Side-chain changes in a minibinder for a DUF192 protein

The target is a DUF192 domain-containing protein from Armatimonadota.

Target sequence: MMRFLLLSTLMMATFLPAGAGTQGPPDSSLRLYPLKDLRVVKVGLGKVTIPCWLMDTRAKQAEGMMYLTASEVPMDKGMLFAFPDAQPRSFYNRNVTFDLDLAYIDAQGVAFKRIVLKAKSEKSVPSEKPAKYVLEMRAGAFKKLGIKSGSKFSIPKDAVGK

Starting binder sequence: MSDAEKLKEYSEDIFKEVEPKFSEETKQKILDFLLKNATNIEEAKDELSFAFVFYLRNGDLSLFEKMAQ

All structures here are computed, and every effect on binding is a prediction drawn from them, not a measurement.

Step 1. Introduced into the starting binder, F50Y and V53A produce a large predicted loss in binding. Both positions lie on binder helix 3, where F50 rests against target R58, A59 and A62, and V53 against target A62 and E63. The mutations add a hydroxyl to the ring and trim the valine to a methyl group, and the variant cannot be placed reliably on the target. Lost nonpolar packing is a plausible cause, but this step cannot separate the two mutations. The starting design remains the running best.

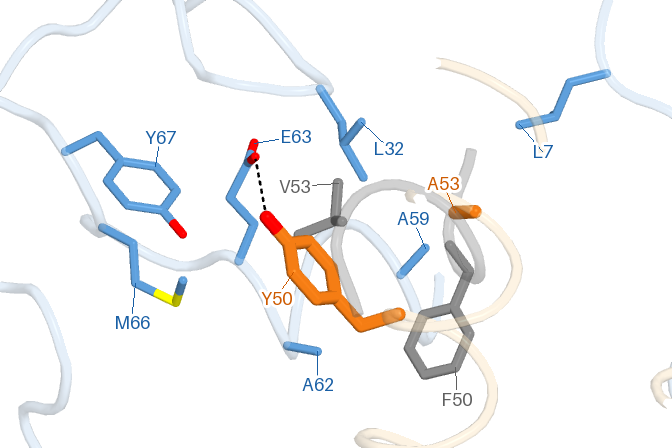
F50Y and V53A near target A59, A62 and E63, with old side chains in gray, new ones in orange and target residues in blue. These views use one predicted model apiece and draw its polar contacts as dashes; the text goes by what most predictions agree on, which may be fewer bonds.

Step 2. Here F50M sharply lowers predicted binding. The ring that covered target R58, A59 and A62 becomes a flexible chain, and no trustworthy model of the complex emerges. Methionine is also hydrophobic, so the result suggests that this patch needs the broad, rigid face of a ring as well. F50 stays.

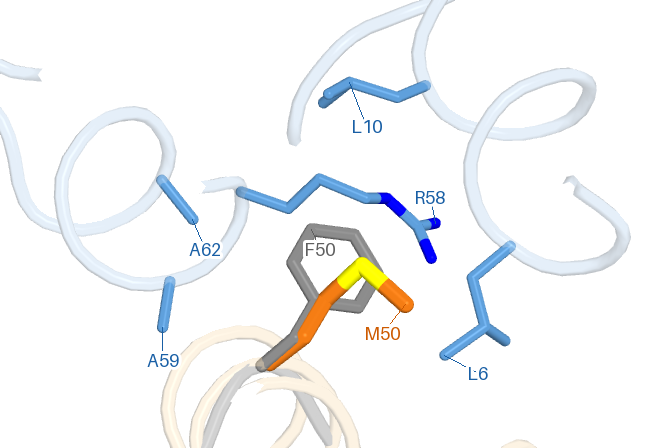
F50M overlaid on the earlier complex, beside target R58, A59 and A62.

Step 3. The pair E47I and L56I, both on helix 3, is predicted to strongly disfavor complex formation. Binder E47 forms a salt bridge with target R58, while binder L56 only grazes target Y67. With the two isoleucines, the binder's position becomes uncertain. Isoleucine has no charge to offer an arginine, which makes the lost salt bridge the natural suspect, though it is not tested alone. Neither mutation is kept.

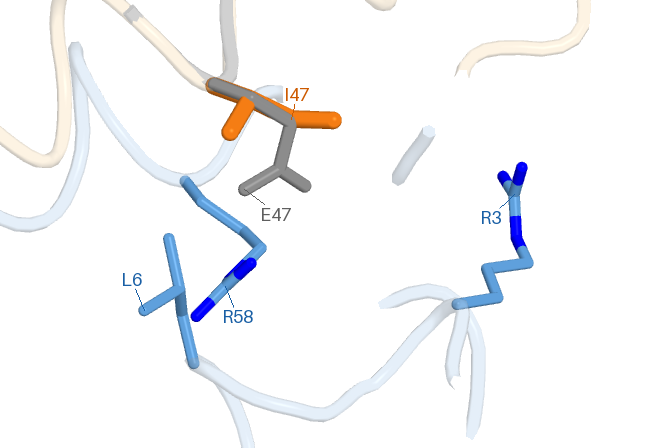
E47I overlaid on the earlier complex, with target R3, L6 and R58.

Step 4. If L56I and R57K go ahead on helix 3, the running best is expected to be far outperformed as a binder. Where L56 brushed target Y67, I56 settles against target M66. The old binder R57 lay against target F15, M66 and N95, and hydrogen-bonded to N95 and the backbone of A62 and E63. The new K57 keeps the bond to target A62 and the packing with M66 and N95, and its own backbone bonds to target R94. The binder shifts, and its N58 also gains a hydrogen bond to target R94.

The branched isoleucine and slimmer lysine may together fit better around target M66, but neither can take the credit alone. Both are carried forward in the new running best.

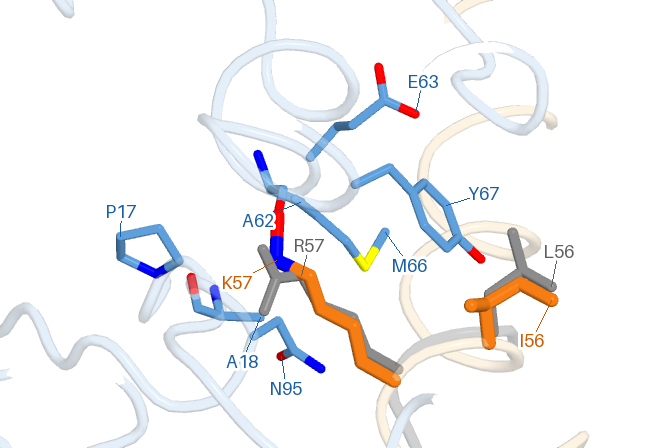
R57K and L56I with target A62, E63, M66, Y67 and N95.

Step 5. Predicted binding after E43M and F50V is much weaker. In the running best, E43 on helix 3 touches target F4, and F50 still covers target R58, A59 and A62. The variant has no dependable placement from which to read new contacts. Valine is probably too short to replace the ring, in line with the methionine result, although removing the charge at binder position 43 may contribute. Both mutations are dropped.

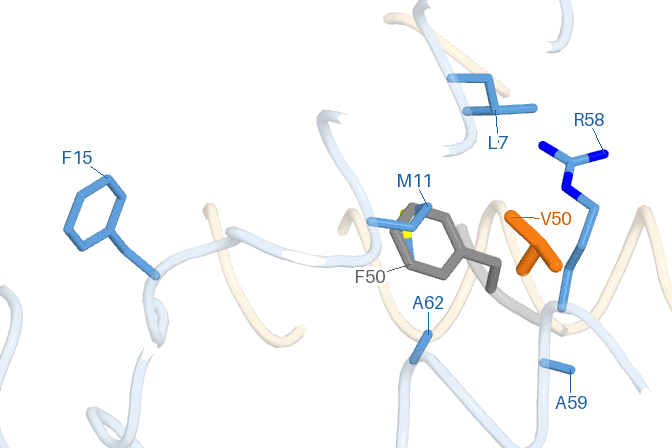
F50V with target R58, A59 and A62, along with L7, M11 and F15.

Step 6. Once F50Y is considered alone, binding is expected to stay about level with the running best. The binder moves somewhat, but tyrosine covers target R58, A59 and A62 as phenylalanine did. The ring seems to be what matters, and the hydroxyl is tolerated. This casts suspicion on V53A in step 1, with the caution that the binder now also differs at positions 56 and 57. F50 is retained.

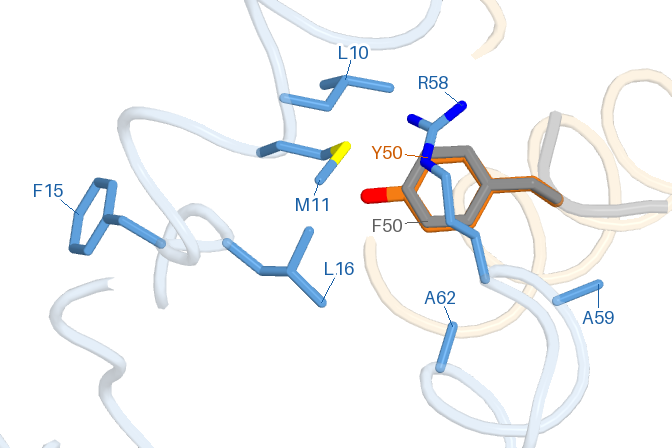
F50Y beside target R58, A59 and A62.

Step 7. Introduced into the running best, N37R and K57R produce a large loss in computed binding. Binder N37, on helix 2, touched target F4. R37 instead forms a salt bridge with target E63, lies against L32 and Y67, and hydrogen-bonds to the L30 backbone, while its own backbone bonds to target Y67.

Those contacts belong to a different docking arrangement. In it, binder position 57 has left target A62, M66, R94 and N95, and its arginine sits close to the positive charge of target R58. Repulsion and the abandoned site probably outweigh what R37 gains, so new contacts have to be judged with the whole interface in view. The running best is unchanged.

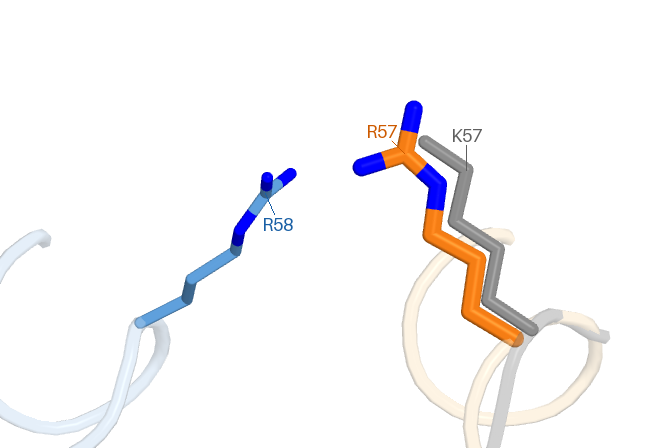
K57R near target R58, with the earlier binder superimposed on the new arrangement.

Step 8. Here E47K greatly lowers modelled binding. Binder E47 touched target F4 and paired with target R58, and the lysine variant finds no well-defined place on the target. Reversing the charge presumably turns attraction to R58 into repulsion. Because this mutation comes alone, it supports the reading of step 3 that the acid matters. E47 stays.

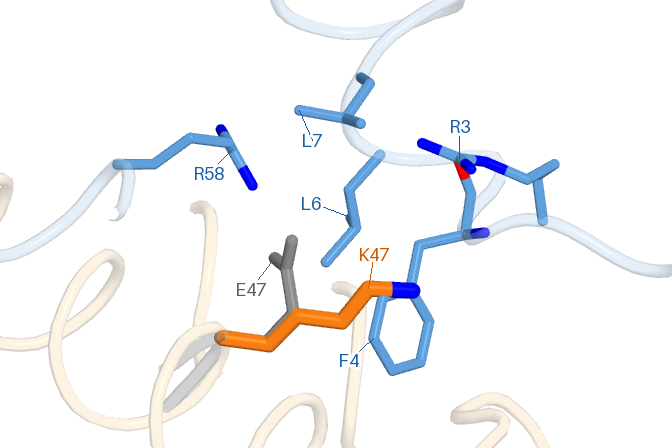
E47K overlaid on the earlier complex, with target R3, F4 and R58.

Step 9. K57E is predicted to strongly disfavor complex formation. Lysine donated a hydrogen bond to the backbone of target A62 and lay along M66 and N95, whereas glutamate only skims target T14 and R94. The binder shifts, and its I56 loses contact with target M66. A carboxylate cannot donate a hydrogen bond to a backbone carbonyl, which may explain why this end of helix 3 comes loose. K57 stays.

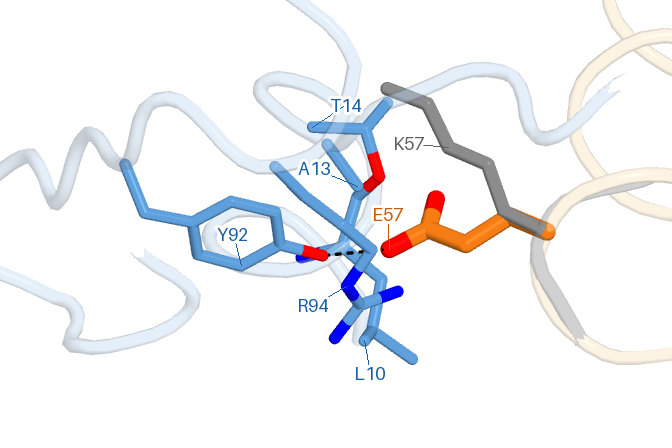
K57E with target T14, Y92 and R94, the earlier binder superimposed on the new arrangement.

Step 10. If D46E goes ahead, the running best is expected to remain the better binder. D46, on helix 3, sits against target T57 and hydrogen-bonds to it and to the backbone of target A59. Glutamate keeps these contacts and adds packing with target A59 and a bond to the R58 backbone, while the binder shifts. The contacts alone do not explain the loss. Perhaps fitting the longer side chain displaces the rest of the helix. D46 is retained.

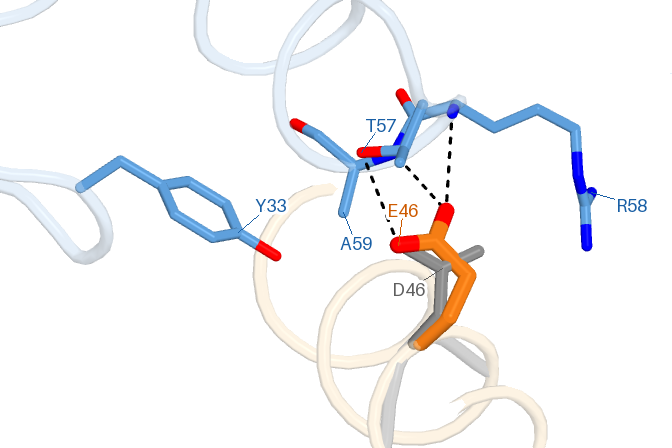
D46E with target T57, R58 and A59, the earlier binder superimposed on the new arrangement.

Step 11. Predicted binding after E17R is stronger. Binder E17, on helix 1, has no lasting contact with the target. Arginine reaches target L30, lies against it and hydrogen-bonds to its backbone. Its greater length and its hydrogen-bond donors probably allow it to add a foothold outside helix 3. E17R joins L56I and R57K in the running best.

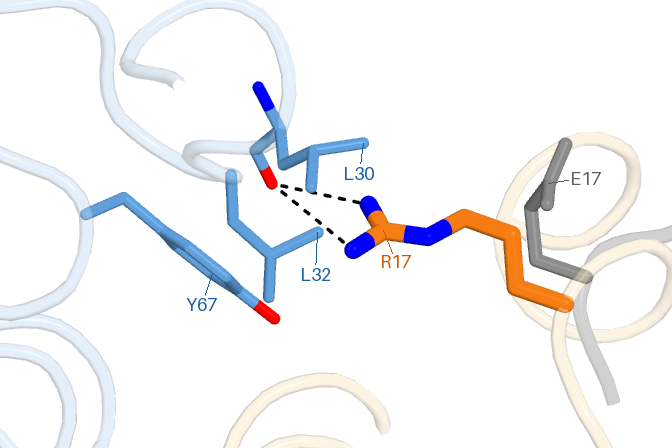
E17R with target L30, L32 and Y67.

Step 12. Once K57R and K66L are considered together, binding is expected to decrease relative to the running best. This time R57 keeps the contacts lysine made and adds hydrogen bonds to target N95 and the E63 backbone. On binder helix 4, K66 had no regular partner, and L66 touches target L6. These added contacts do not account for the decline, and either mutation could be responsible. Neither is kept.

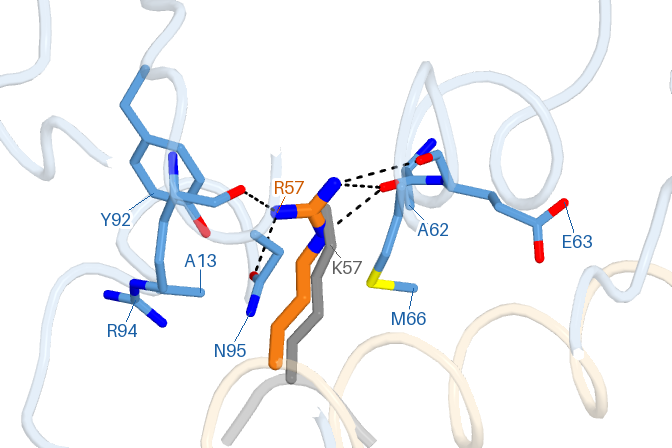
K57R among target A62, E63, M66, R94 and N95.

Step 13. Introduced into the running best, N58Y produces almost no net change in predicted binding. Binder N58, on helix 3, now makes only glancing contact with target L16 and R94. Tyrosine lies against target A13 and R94 and hydrogen-bonds to Y92. The larger side chain fits, but its contacts may merely repay the cost of fixing it in place and displacing water. N58 stays.

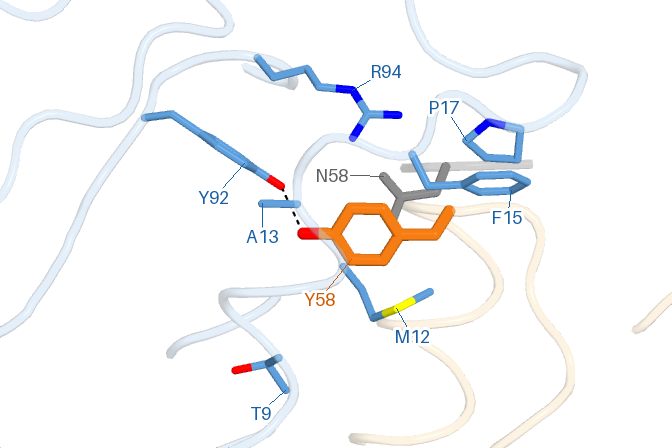
N58Y with target A13, Y92 and R94.

Step 14. Here R17G with K57R lowers predicted binding. Glycine has no side chain, and the helix 1 contact with target L30 disappears. R57 lies against target M66 and N95 and hydrogen-bonds to N95 and the backbone of A62, E63 and R94. Losing the L30 contact is a reasonable explanation, given step 11. Yet steps 7 and 12 also restore R57 and also fare worse, which hints that lysine suits the site better, although each includes a second mutation. R17 and K57 both stay.

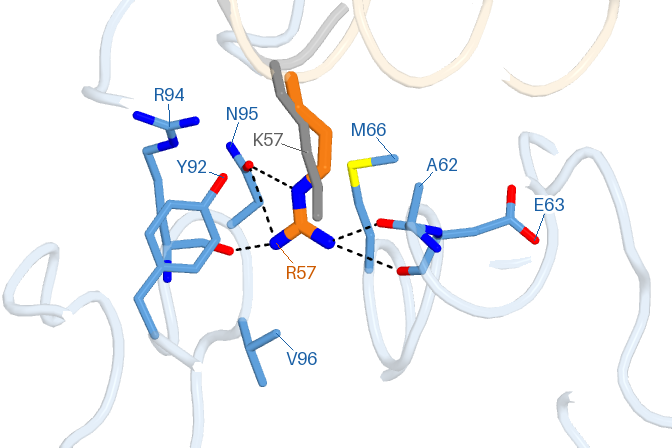
K57R beside target A62, E63, M66, R94 and N95.

Step 15. K36V is predicted to leave complex formation largely unaffected. Neither lysine nor valine at this helix 2 position keeps in touch with the target. The binder shifts in the model, but the exchange of a charged side chain for a nonpolar one seems to matter little away from the interface. The mutation is not carried forward.

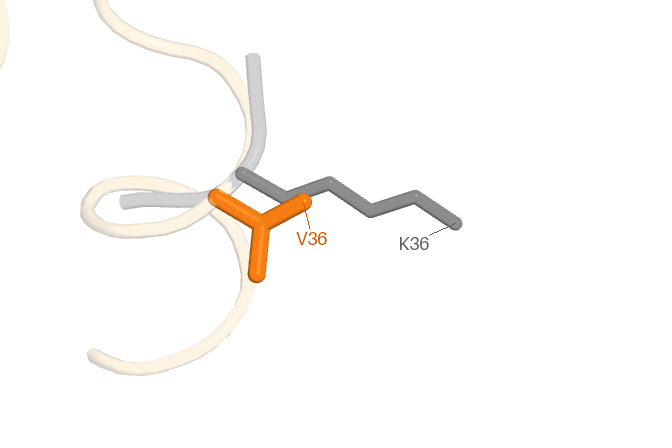
K36V on the binder, with no target residue near enough to be drawn.

Step 16. If Y10S and K66Q go ahead, the running best is expected to be roughly matched as a binder. Y10, on helix 1, just reaches target Y33, and serine loses that contact. On helix 4, glutamine brushes target L7, where lysine had no lasting partner. Such faint contacts probably contribute little, though small opposing effects could cancel. Neither mutation is kept.

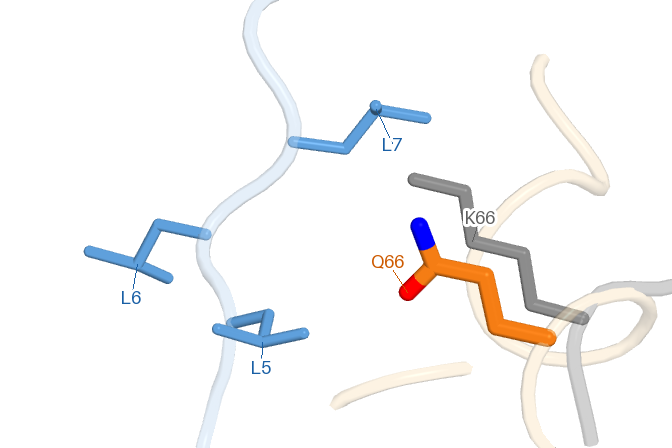
K66Q with target L5, L6 and L7.

Step 17. Computed binding after F52L is about the same. Both phenylalanine and leucine at this helix 3 position rest against target L32. An aliphatic side chain apparently serves this nonpolar contact as well as a ring does. Compare binder position 50, where losing the ring is costly: the same amino acid can do different jobs on one helix. F52 stays.

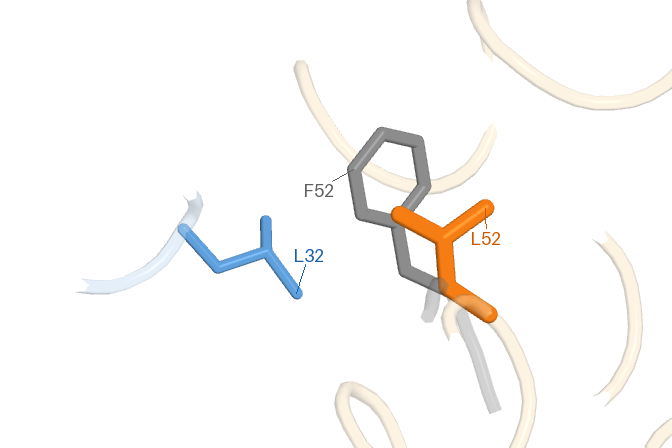
F52L beside target L32.

Step 18. Once F50Y is considered again, now with R17 present, binding is expected to remain close to that of the running best. Either ring covers target R58, A59 and A62. The agreement with step 6 strengthens the inference that this patch accepts either aromatic face and gains nothing from the hydroxyl. F50 is retained.

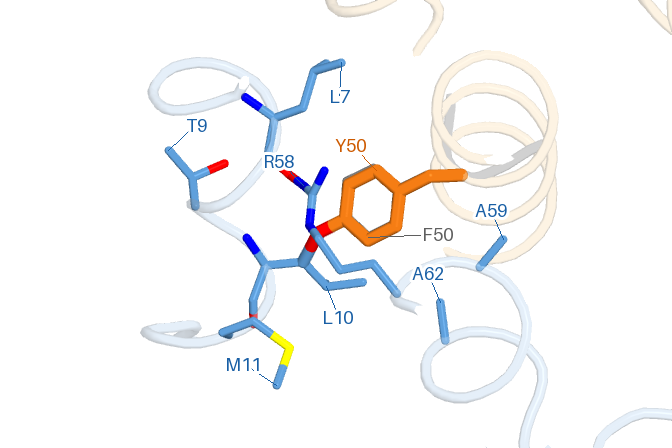
F50Y with target R58, A59 and A62, along with L7 and M11.

Step 19. Introduced into the running best, F54W produces essentially no net change in predicted binding. F54, on helix 3, has no consistent target contact, whereas tryptophan lies against target M11, A13 and L16. The backbones of binder I56 and K57 also gain hydrogen bonds to the backbones of target A20 and G19, respectively, and K57 meets target Y92. Most of these partners lie near the target's N-terminus. If that stretch is flexible, ordering it could cost as much as the contacts return. F54 stays.

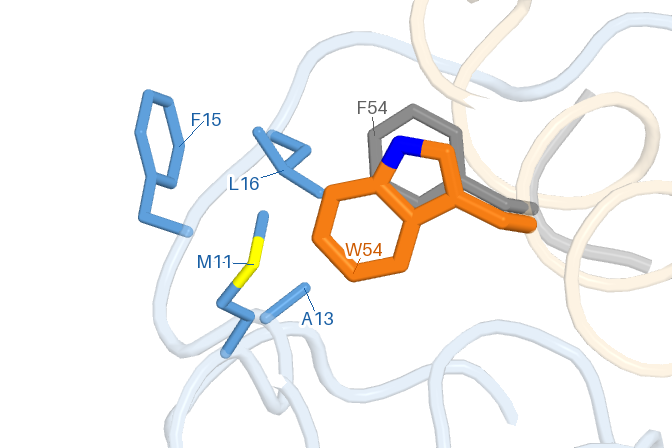
F54W with target M11, A13, F15 and L16.

The best design overall is the one from step 11, carrying E17R, L56I and R57K. It is predicted to bind far better than the starting design, and its interface is modelled with confidence.

Final binder sequence: MSDAEKLKEYSEDIFKRVEPKFSEETKQKILDFLLKNATNIEEAKDELSFAFVFYIKNGDLSLFEKMAQ

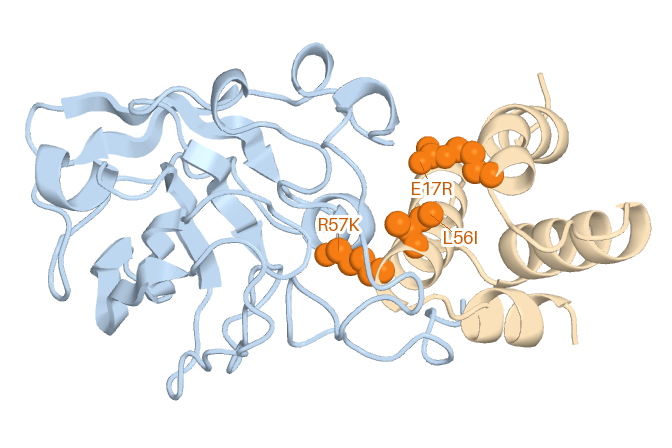
The whole final complex, with the target in pale blue, the binder in pale orange and the side chains from E17R, L56I and R57K as orange spheres.

For this target, the predictions favor a binder that lays helix 3 along the target helix running from R58 to E63. Binder position 50 needs an aromatic ring, phenylalanine or tyrosine, over target R58, A59 and A62, and V53 probably helps by extending that packing. Position 46 favors the short aspartate, bonded to target T57 and the A59 backbone. Position 47 favors an acid facing target R58. Binder E43 pairs with target R3 in the final model, though its contribution is not tested alone.

Farther along the helix, the predictions favor binder I56 and K57 together against target M66, with the lysine bonded to the backbone of target A62. On helix 1, they favor an arginine at position 17 that reaches target L30. Binder positions 36, 52, 54 and 58 tolerate the replacements tried, as do 10 and 66 in the pair Y10S and K66Q.

The predictions argue against a nonaromatic residue at binder position 50, a reversed charge at 47 or 57, and a longer acid at 46. Less firmly, they argue against alanine at 53 and arginine at 57. Extra contacts alone are a poor guide here, since several variants add them and are predicted to bind no better, or worse.